# Recognizing a Streptomyces nitroreductase with a helical minibinder

The site on this deazaflavin-dependent oxidoreductase, a nitroreductase family protein from Streptomyces, posed a mixed chemical problem. Nonpolar side chains lay among polar loops and exposed backbone, so a 70-residue binder had to cover greasy surface while compensating for the water it displaced from polar groups.

Target sequence: MVKIFRAANKVVRPLLASRFHKPLSGRLMLLTYQGHRTGREFTVPIGYFDWDPGTVLAMSSQLSWIPSMRQGSAVRLRIRGQDHAAVPTVVEDPEEVAALLGEFGRRKGPKAAKGLMLGLPGDRQPTDDELRTAAAKTRLVRFRMEPERPGR

Starting binder: MTEREIYIAAFEQTRADYEEMKDDYDEPVTADNIIMDFANLLVAVSGGKGDLDLMQEVAEESKKQLEAEQ

Computed backbone of the complex, before any changes:
């Protein structure tokens, strides 16, 4: 229904409220960044996972927003209704991506790893070959959130 | 809304984002690029608990649609 999703390019919040509300709110953030070619500001909804303290992990198989993360500038994340300045680090080496996917499976469990839709098994930890195949399909970005600034 | 309709809405969101950002891309965007970002959005909106078979079905249908538009 086109009219219902007229504002789809800005908000997926109705989806958060309709099913599995609590898990959805913990898995979706808004990334606001400056485009590296145009200098325009973009805001996109992307999935994330809590990682190390002060760090969230996100991924993409295409490089639409990822090339702008290589600029080294802080970006803005809106997570669970709060804004954070964050510094992105792109994980580009396929071997490092594979290792990080393996660590994801260990930390979050094999069901969560299957849920990434990268072809990983959901009932056991993956083999090295399975991790390598999945790592070829995606890039990972760590977002390290900055300490809260006064007035924020 | 049905679960399928929610997933189709996620596809439309992904396409709208690509259209919004198109002048910022270094490389031509492929159907596979869009589908992978769509899949990531599906996982996020489902909280990892959605109907994975239905998500894969919708993703496959969406890929065919993108390829047919080419």
């Amino acid at each position: 229904m086109v009219k219902i999703f007229r504002a789809a390019n800005k908000v997926v919040r109705p989806l958060l409220a309709s099913r599995f509300h609590k898990p959805l709110s913990g898995r979706l953030m808004l990334l606001t960044y400056q485009g590296h070619r145009t200098g325009r500001e973009f805001t996109v909804p992307i999935g994330y996972f809590d990682w190390d303290p002060g760090t969230v992990l996100a991924m993409s198989s295409q490089l639409s927003w990822i090339p702008s993360m290589r600029q080294g500038s802080a970006v803005r994340l809106r997570i669970r209704g709060q804004d954070h300045a964050a510094v992105p680090t792109v994980v580009e080496d396929p071997e490092e991506v594979a290792a990080l996917l393996g660590e994801f499976g260990r930390r979050k469990g094999p069901k969560a790893a299957k849920g990434l839709m990268l072809g990983l098994p959901g009932d056991r930890q993956p083999t090295d070959d399975e991790l390598r195949t999945a790592a070829a399909k995606t890039r990972l970005v760590r977002f390290r959130m900055e300490p809260e600034r006064p007035g924020r | 809304m049905t679960e399928r309709e929610i997933y189709i809405a996620a596809f439309e969101q992904t396409r709208a984002d690509y259209e919004e950002m198109k002048d910022d891309y270094d490389e031509p965007v492929t159907a596979d690029n869009i589908i992978m970002d769509f899949a990531n959005l599906l996982v996020a909106v489902s909280g990892g608990k959605g109907d994975l078979d239905l998500m894969q079905e919708v993703a496959e249908e969406s890929k065919k649609q993108l390829e047919a538009e080419q």

All structures and outcomes here were predicted by computer, and none was tested experimentally. Each design mutated the best design so far and was compared with it. Residues belong to the binder unless identified as the target's.

## Helix 2 and the loop before it

Ala44Gly ranked better than the start and was carried forward. In helix 2, alanine had only grazed target Arg27, Leu28 and Gly47, as did glycine. With the methyl group gone, Asn40 gained a hydrogen bond to the backbone of target Gly47, and Met36 reached target Met59 and Ser60, suggesting that the helix could sit closer.

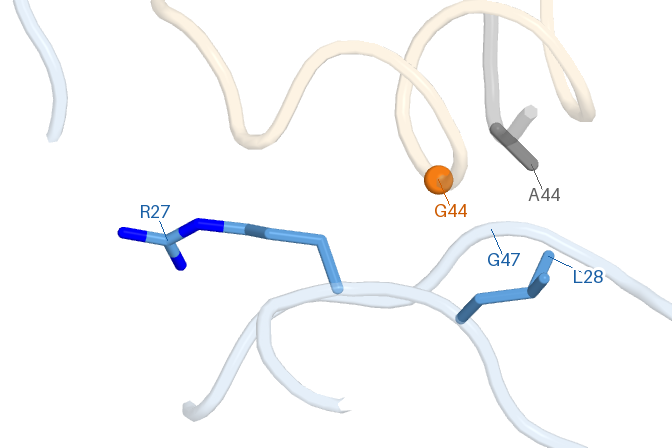
Ala44Gly, with the old side chain in gray, the new residue in orange, and target Arg27, Leu28 and Gly47 in blue. These views use one predicted model apiece and draw its polar contacts as dashes; the text goes by what most predictions agree on, which may be fewer bonds.

Tyr25Leu + Val29Pro raised predicted affinity, and both loop mutations were kept. Leu25 preserved the backbone hydrogen bond to target Arg37 and the packing against target Leu63, but ceded target Ser64 to Met21. Pro29 touched target Leu63 less than valine had. Proline may have stiffened the loop, although neither mutation was tested alone.

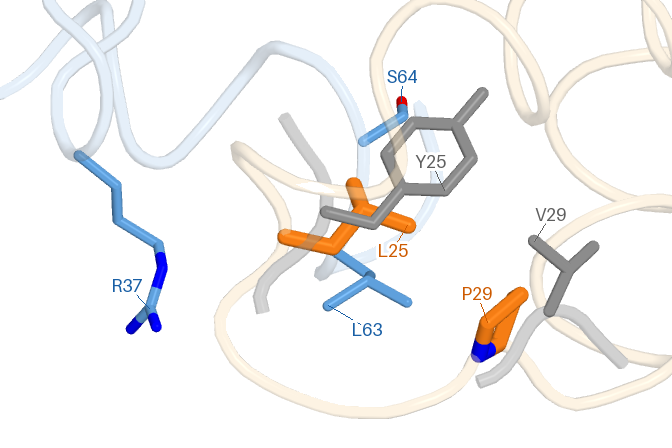
Tyr25Leu + Val29Pro with target Arg37, Leu63 and Ser64.

Gly44Leu ranked far worse. Leucine pressed against target Leu28, Ile46 and Gly47, while neighboring Val43 lost target Phe49. The added bulk probably propped the helix away from the surface.

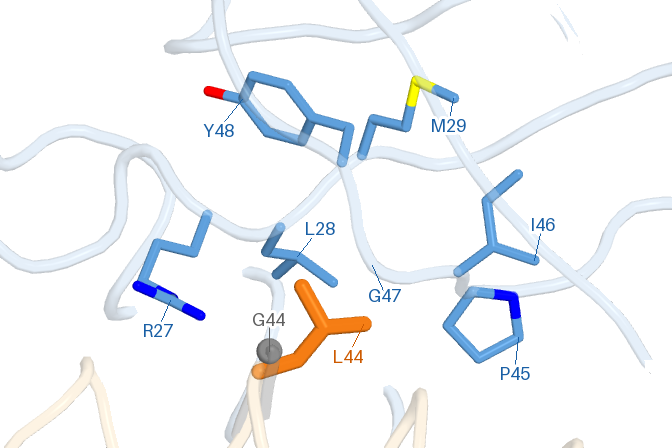
Gly44Leu with target Leu28, Ile46 and Gly47.

## The helical faces and their flanks

Glu12Val + Met36Gln left predicted affinity about the same. In helix 1, Val12 retained target Phe5 and added target Asn9. Polar Gln36 kept target Ser61 but gave up target Met59, Leu118 and Thr138, so a gain may have offset a loss.

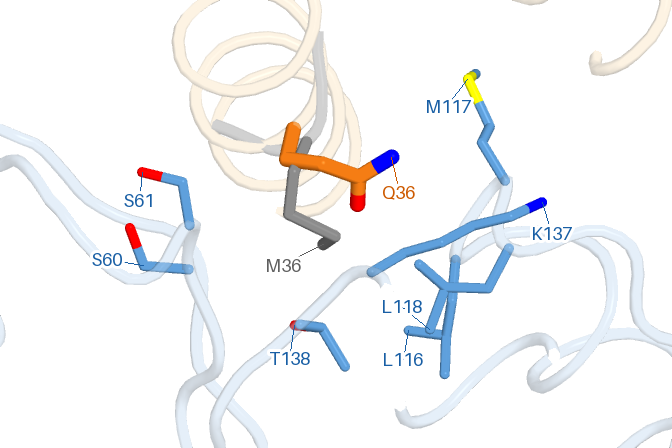
Met36Gln with target Ser61, Leu118 and Thr138.

Glu19Asp + Ala39Leu made no appreciable difference to the ranking. Position 19, previously without a lasting contact, only brushed target Val2. Leu39 lay against target Met117 as alanine had, with no evident reward for its larger nonpolar surface.

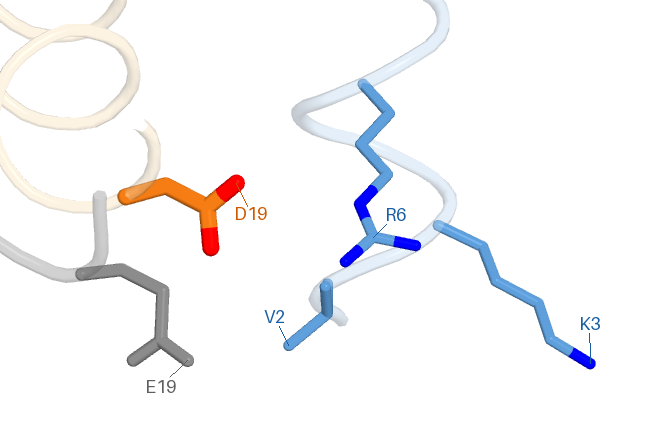
Glu19Asp with target Val2, Lys3 and Arg6.

Leu25Ser + Leu52His was expected to be a weaker binder. Ser25 held the backbone hydrogen bond to target Arg37 but lost target Leu63. In helix 3, His52 kept target Gly115 but lost target Lys114. Both mutations traded nonpolar packing for a more polar group, and either could have been responsible.

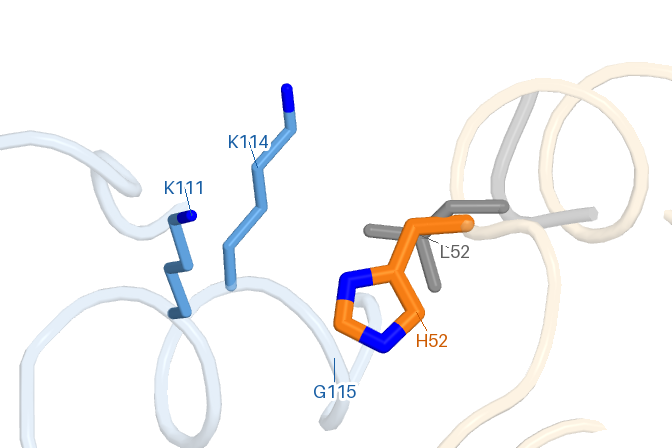
Leu52His with target Lys111, Lys114 and Gly115.

## Along helix 2 and its approaches

Asn33Asp + Gly44Ala lowered predicted affinity. Position 33 stayed against target Leu63. The restored methyl group met target Leu28, while Met36 lost target Met59 and Leu41 lost target Pro45. The earlier comparison of alanine with glycine implicated position 44, though the new charge might also have contributed.

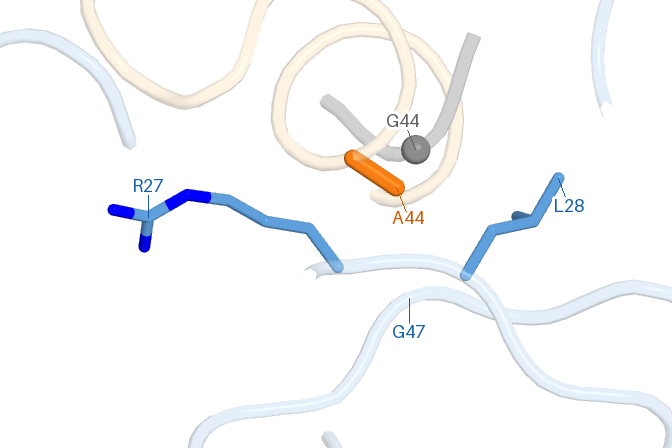
Gly44Ala with target Arg27, Leu28 and Gly47.

Pro28Lys ranked about level with the best design so far and was set aside. Both residues merely skimmed target Leu63 from the loop. Glu27 and Pro29 settled against that leucine, and Met36 exchanged target Met59 for target Lys137, without net benefit.

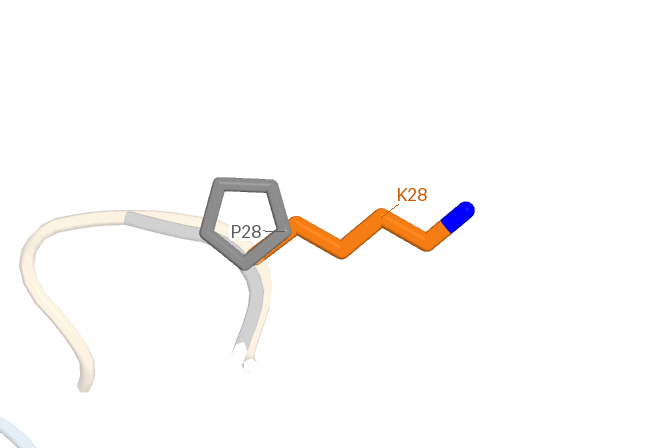
Pro28Lys, with no target residue near enough to draw.

Asp23Phe + Asn40Tyr ranked worse. Position 23 remained at the fringe of target Arg37 and Thr38. Asn40 had hydrogen-bonded to the backbone of target Gly47 and Met59, and tyrosine gave up those bonds while reaching target Ser60 and Leu118 and bonding to target Thr138. A compact amide plausibly suited the exposed backbone better, though its effect was not isolated.

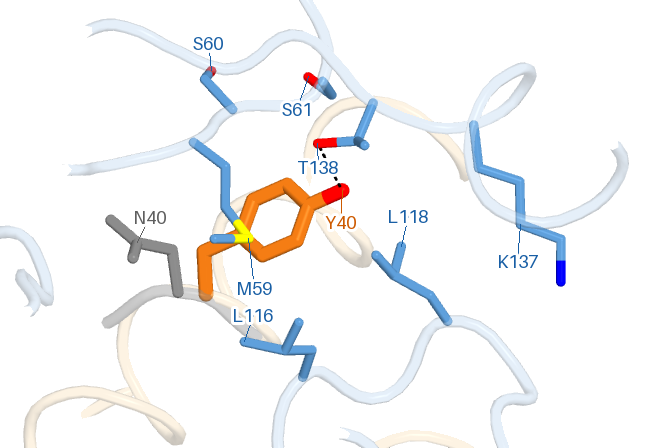
Asn40Tyr with target Met59, Ser60, Leu118 and Thr138.

With Gly44Gln + Gln56Trp, predicted affinity was far lower. Gln44 lodged against target Leu28, Gly47 and Phe49, and Val43 lost its contact with that phenylalanine. In helix 3, Trp56 made fuller contact with target Met117. The resemblance to Gly44Leu pointed to crowding at position 44, whether the side chain was polar or not.

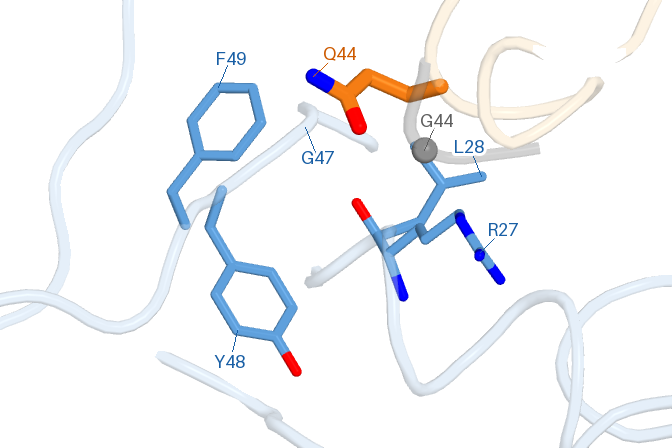
Gly44Gln with target Leu28, Gly47 and Phe49.

Pro28Lys + Ala39Lys was expected to be a stronger binder and became the best design so far. Because Pro28Lys alone had been neutral, the gain appeared to require Lys39. Its hydrocarbon stem could rest on target Met117 while its charge stayed in water. However, alanine and leucine had touched that methionine too, and the other shifts matched those of Pro28Lys alone, so the contacts did not explain the gain.

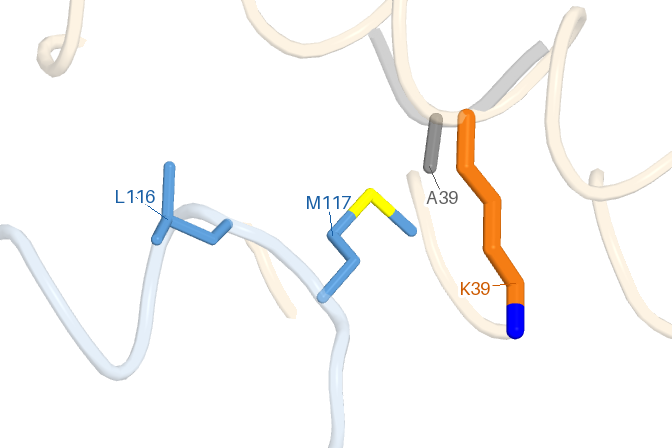
Ala39Lys with target Leu116 and Met117.

## Helix 1 and the target's polar groups

Asp24Leu + Asn40Thr ranked far worse. At the end of helix 1, Asp24 had hydrogen-bonded to the backbone of target His36, Arg37 and Thr38 and to the side chains of target His36, Thr38 and Ser68. Leucine occupied the same niche but could make none of these bonds. Thr40 still touched target Met59 but lost the bond to its backbone. Unsatisfied polar groups were the likely cost, and both mutations may have shared in it.

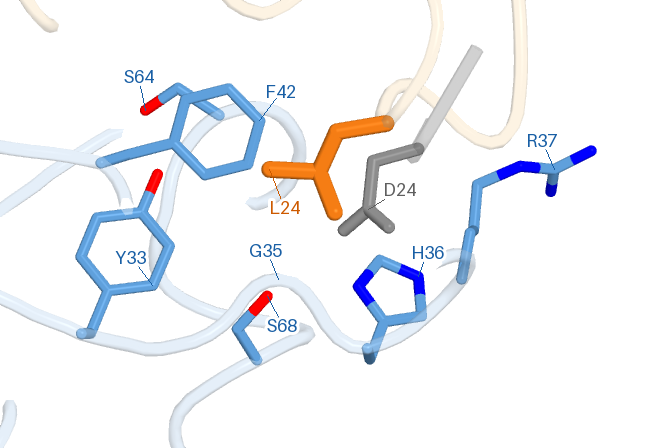
Asp24Leu with target His36, Arg37, Phe42 and Ser68.

After Glu3Lys + Gln13Ile, predicted affinity was essentially unchanged. Position 3 had no lasting contact with either charge. Ile13 kept target Pro45 and added target Phe20, but this extra nonpolar contact brought no visible advantage.

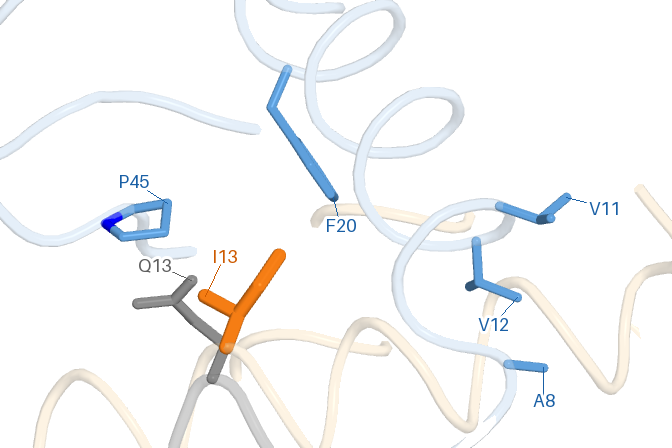
Gln13Ile with target Val12, Phe20 and Pro45.

## The rim of the interface

Ser46Thr + Ala59Leu ranked about the same. Neither original residue had engaged the target consistently. Thr46, at the end of helix 2, brushed target Leu24 and Ser25. Leu59 in helix 3 reached target Met117 as Val43 lost it, perhaps an even exchange.

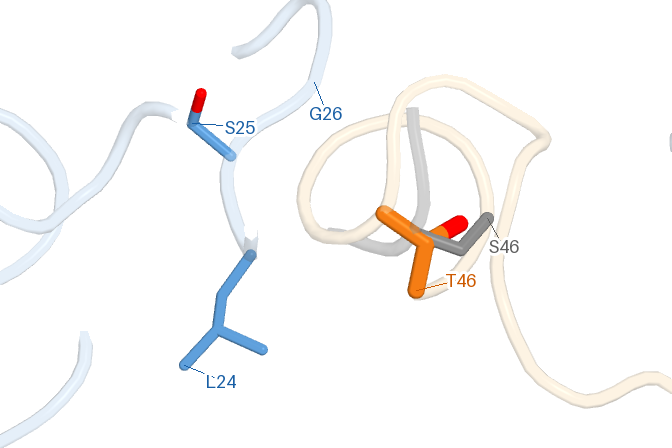
Ser46Thr with target Leu24, Ser25 and Gly26.

Tyr7Phe + Glu19Phe was expected to bind about as well as the best design so far. Position 7 stayed clear of the target. Phe19 found an aromatic partner in target Phe5, possibly too peripheral to matter.

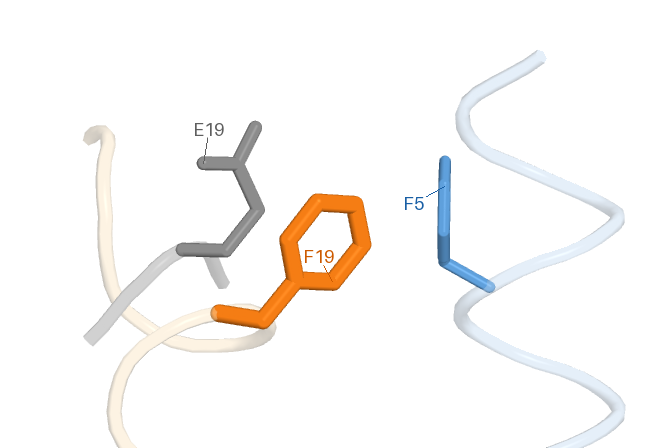
Glu19Phe with target Phe5.

Glu3Gln + Gly47Leu gave a lower predicted affinity. Position 3 again had no steady partner. In the loop after helix 2, the binder's Gly47 had grazed target Arg27, whereas leucine lay against target Gly26, and Val43 lost target Leu116 and Met117. Replacing the flexible glycine may have shifted the end of the helix, although it was not tested separately.

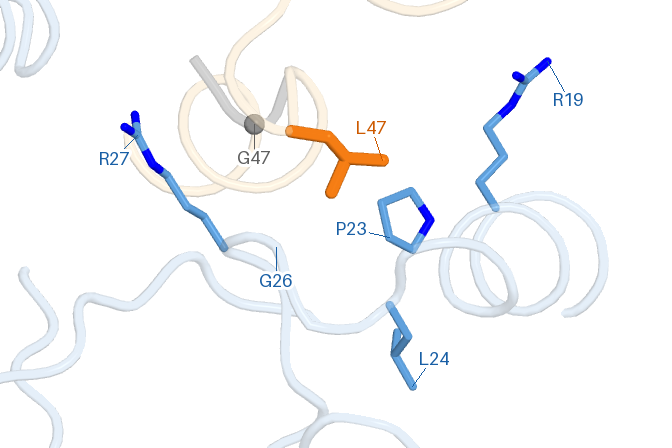
Gly47Leu with target Gly26 and Arg27.

Glu20Tyr scarcely moved the ranking. Glutamate in helix 1 had formed a salt bridge with target Arg40 and leaned on target Phe42. Tyrosine lost the bridge but kept the packing, added target Val44 and hydrogen-bonded to the backbone of target Thr43.

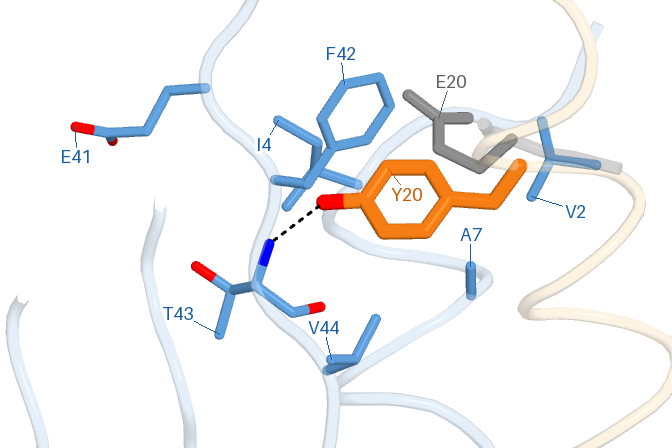
Glu20Tyr with target Phe42, Thr43 and Val44.

For Val45Ile, predicted affinity held steady. A glancing contact with target Leu28 gave way to packing against target Leu24, suggesting that this side of helix 2 had room for an extra carbon but little need of it.

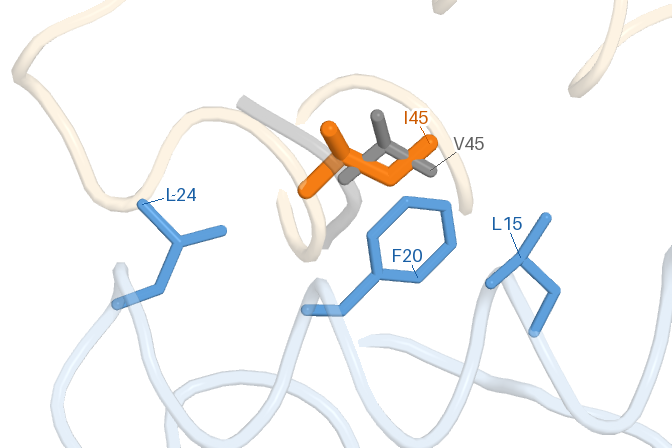
Val45Ile with target Leu15, Phe20 and Leu24.

Glu20Lys + Leu42Ile ranked on a par with the best design so far. Lys20 lost target Arg40 and Phe42 and approached the like charge of target Arg13. Ile42 stayed on target Met117, while Val43 lost target Phe49. The contacts did not account for this tolerance, but together with Glu20Tyr it implied that the salt bridge contributed little.

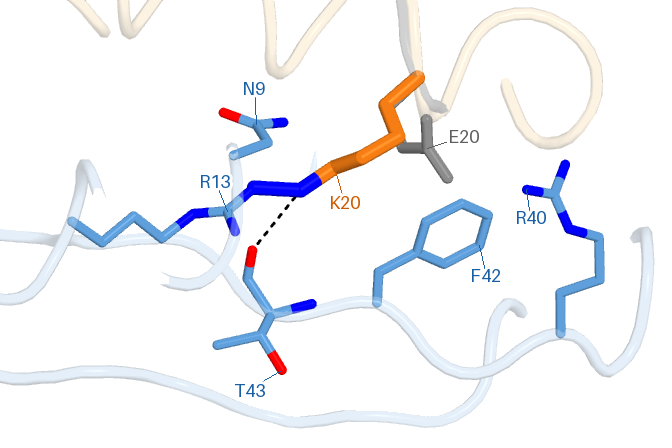
Glu20Lys with target Arg13, Arg40 and Phe42.

## The whole interface

The best design overall carried Tyr25Leu + Pro28Lys + Val29Pro + Ala39Lys + Ala44Gly. It ranked far better than the start, and its interface was predicted with confidence.

Final binder: MTEREIYIAAFEQTRADYEEMKDDLDEKPTADNIIMDFKNLLVGVSGGKGDLDLMQEVAEESKKQLEAEQ

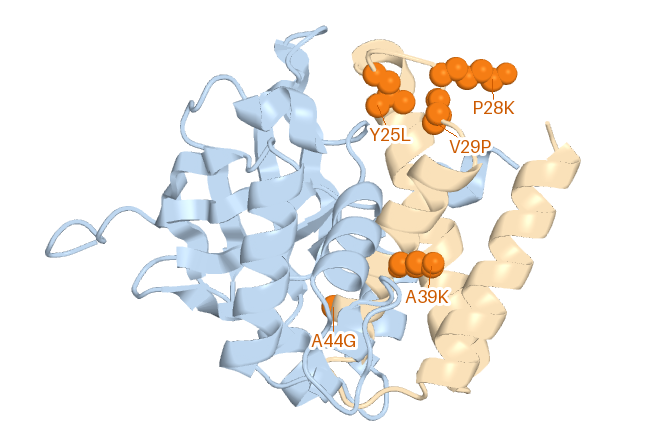
The final complex, with the target in pale blue, the binder in pale orange and side chains that differ from the start as orange spheres.

The predictions favored short polar side chains where the target offered backbone and hydroxyl groups: Asp24 at the target loop from His36 to Thr38, and Asn40 at target Met59. Designs that replaced them ranked worse, though always with a second mutation present. Asp37, never varied, bonded to target Ser60, Ser61 and Ser64. Around these bonds, the favored design placed Leu25 on target Leu63 and gathered Lys39, Leu42, Val43 and Leu52 around target Met117.

The clearest predicted preference was for glycine at position 44, where even alanine was a liability and larger residues fared far worse. On weaker evidence, the predictions also favored keeping glycine at binder position 47 and avoiding polar replacements for the leucines at 25 and 52. Extra nonpolar contacts at the rim and changes of charge at position 20 did little for predicted affinity, which appeared to depend mainly on a closely seated helix 2 and well-matched hydrogen bonds.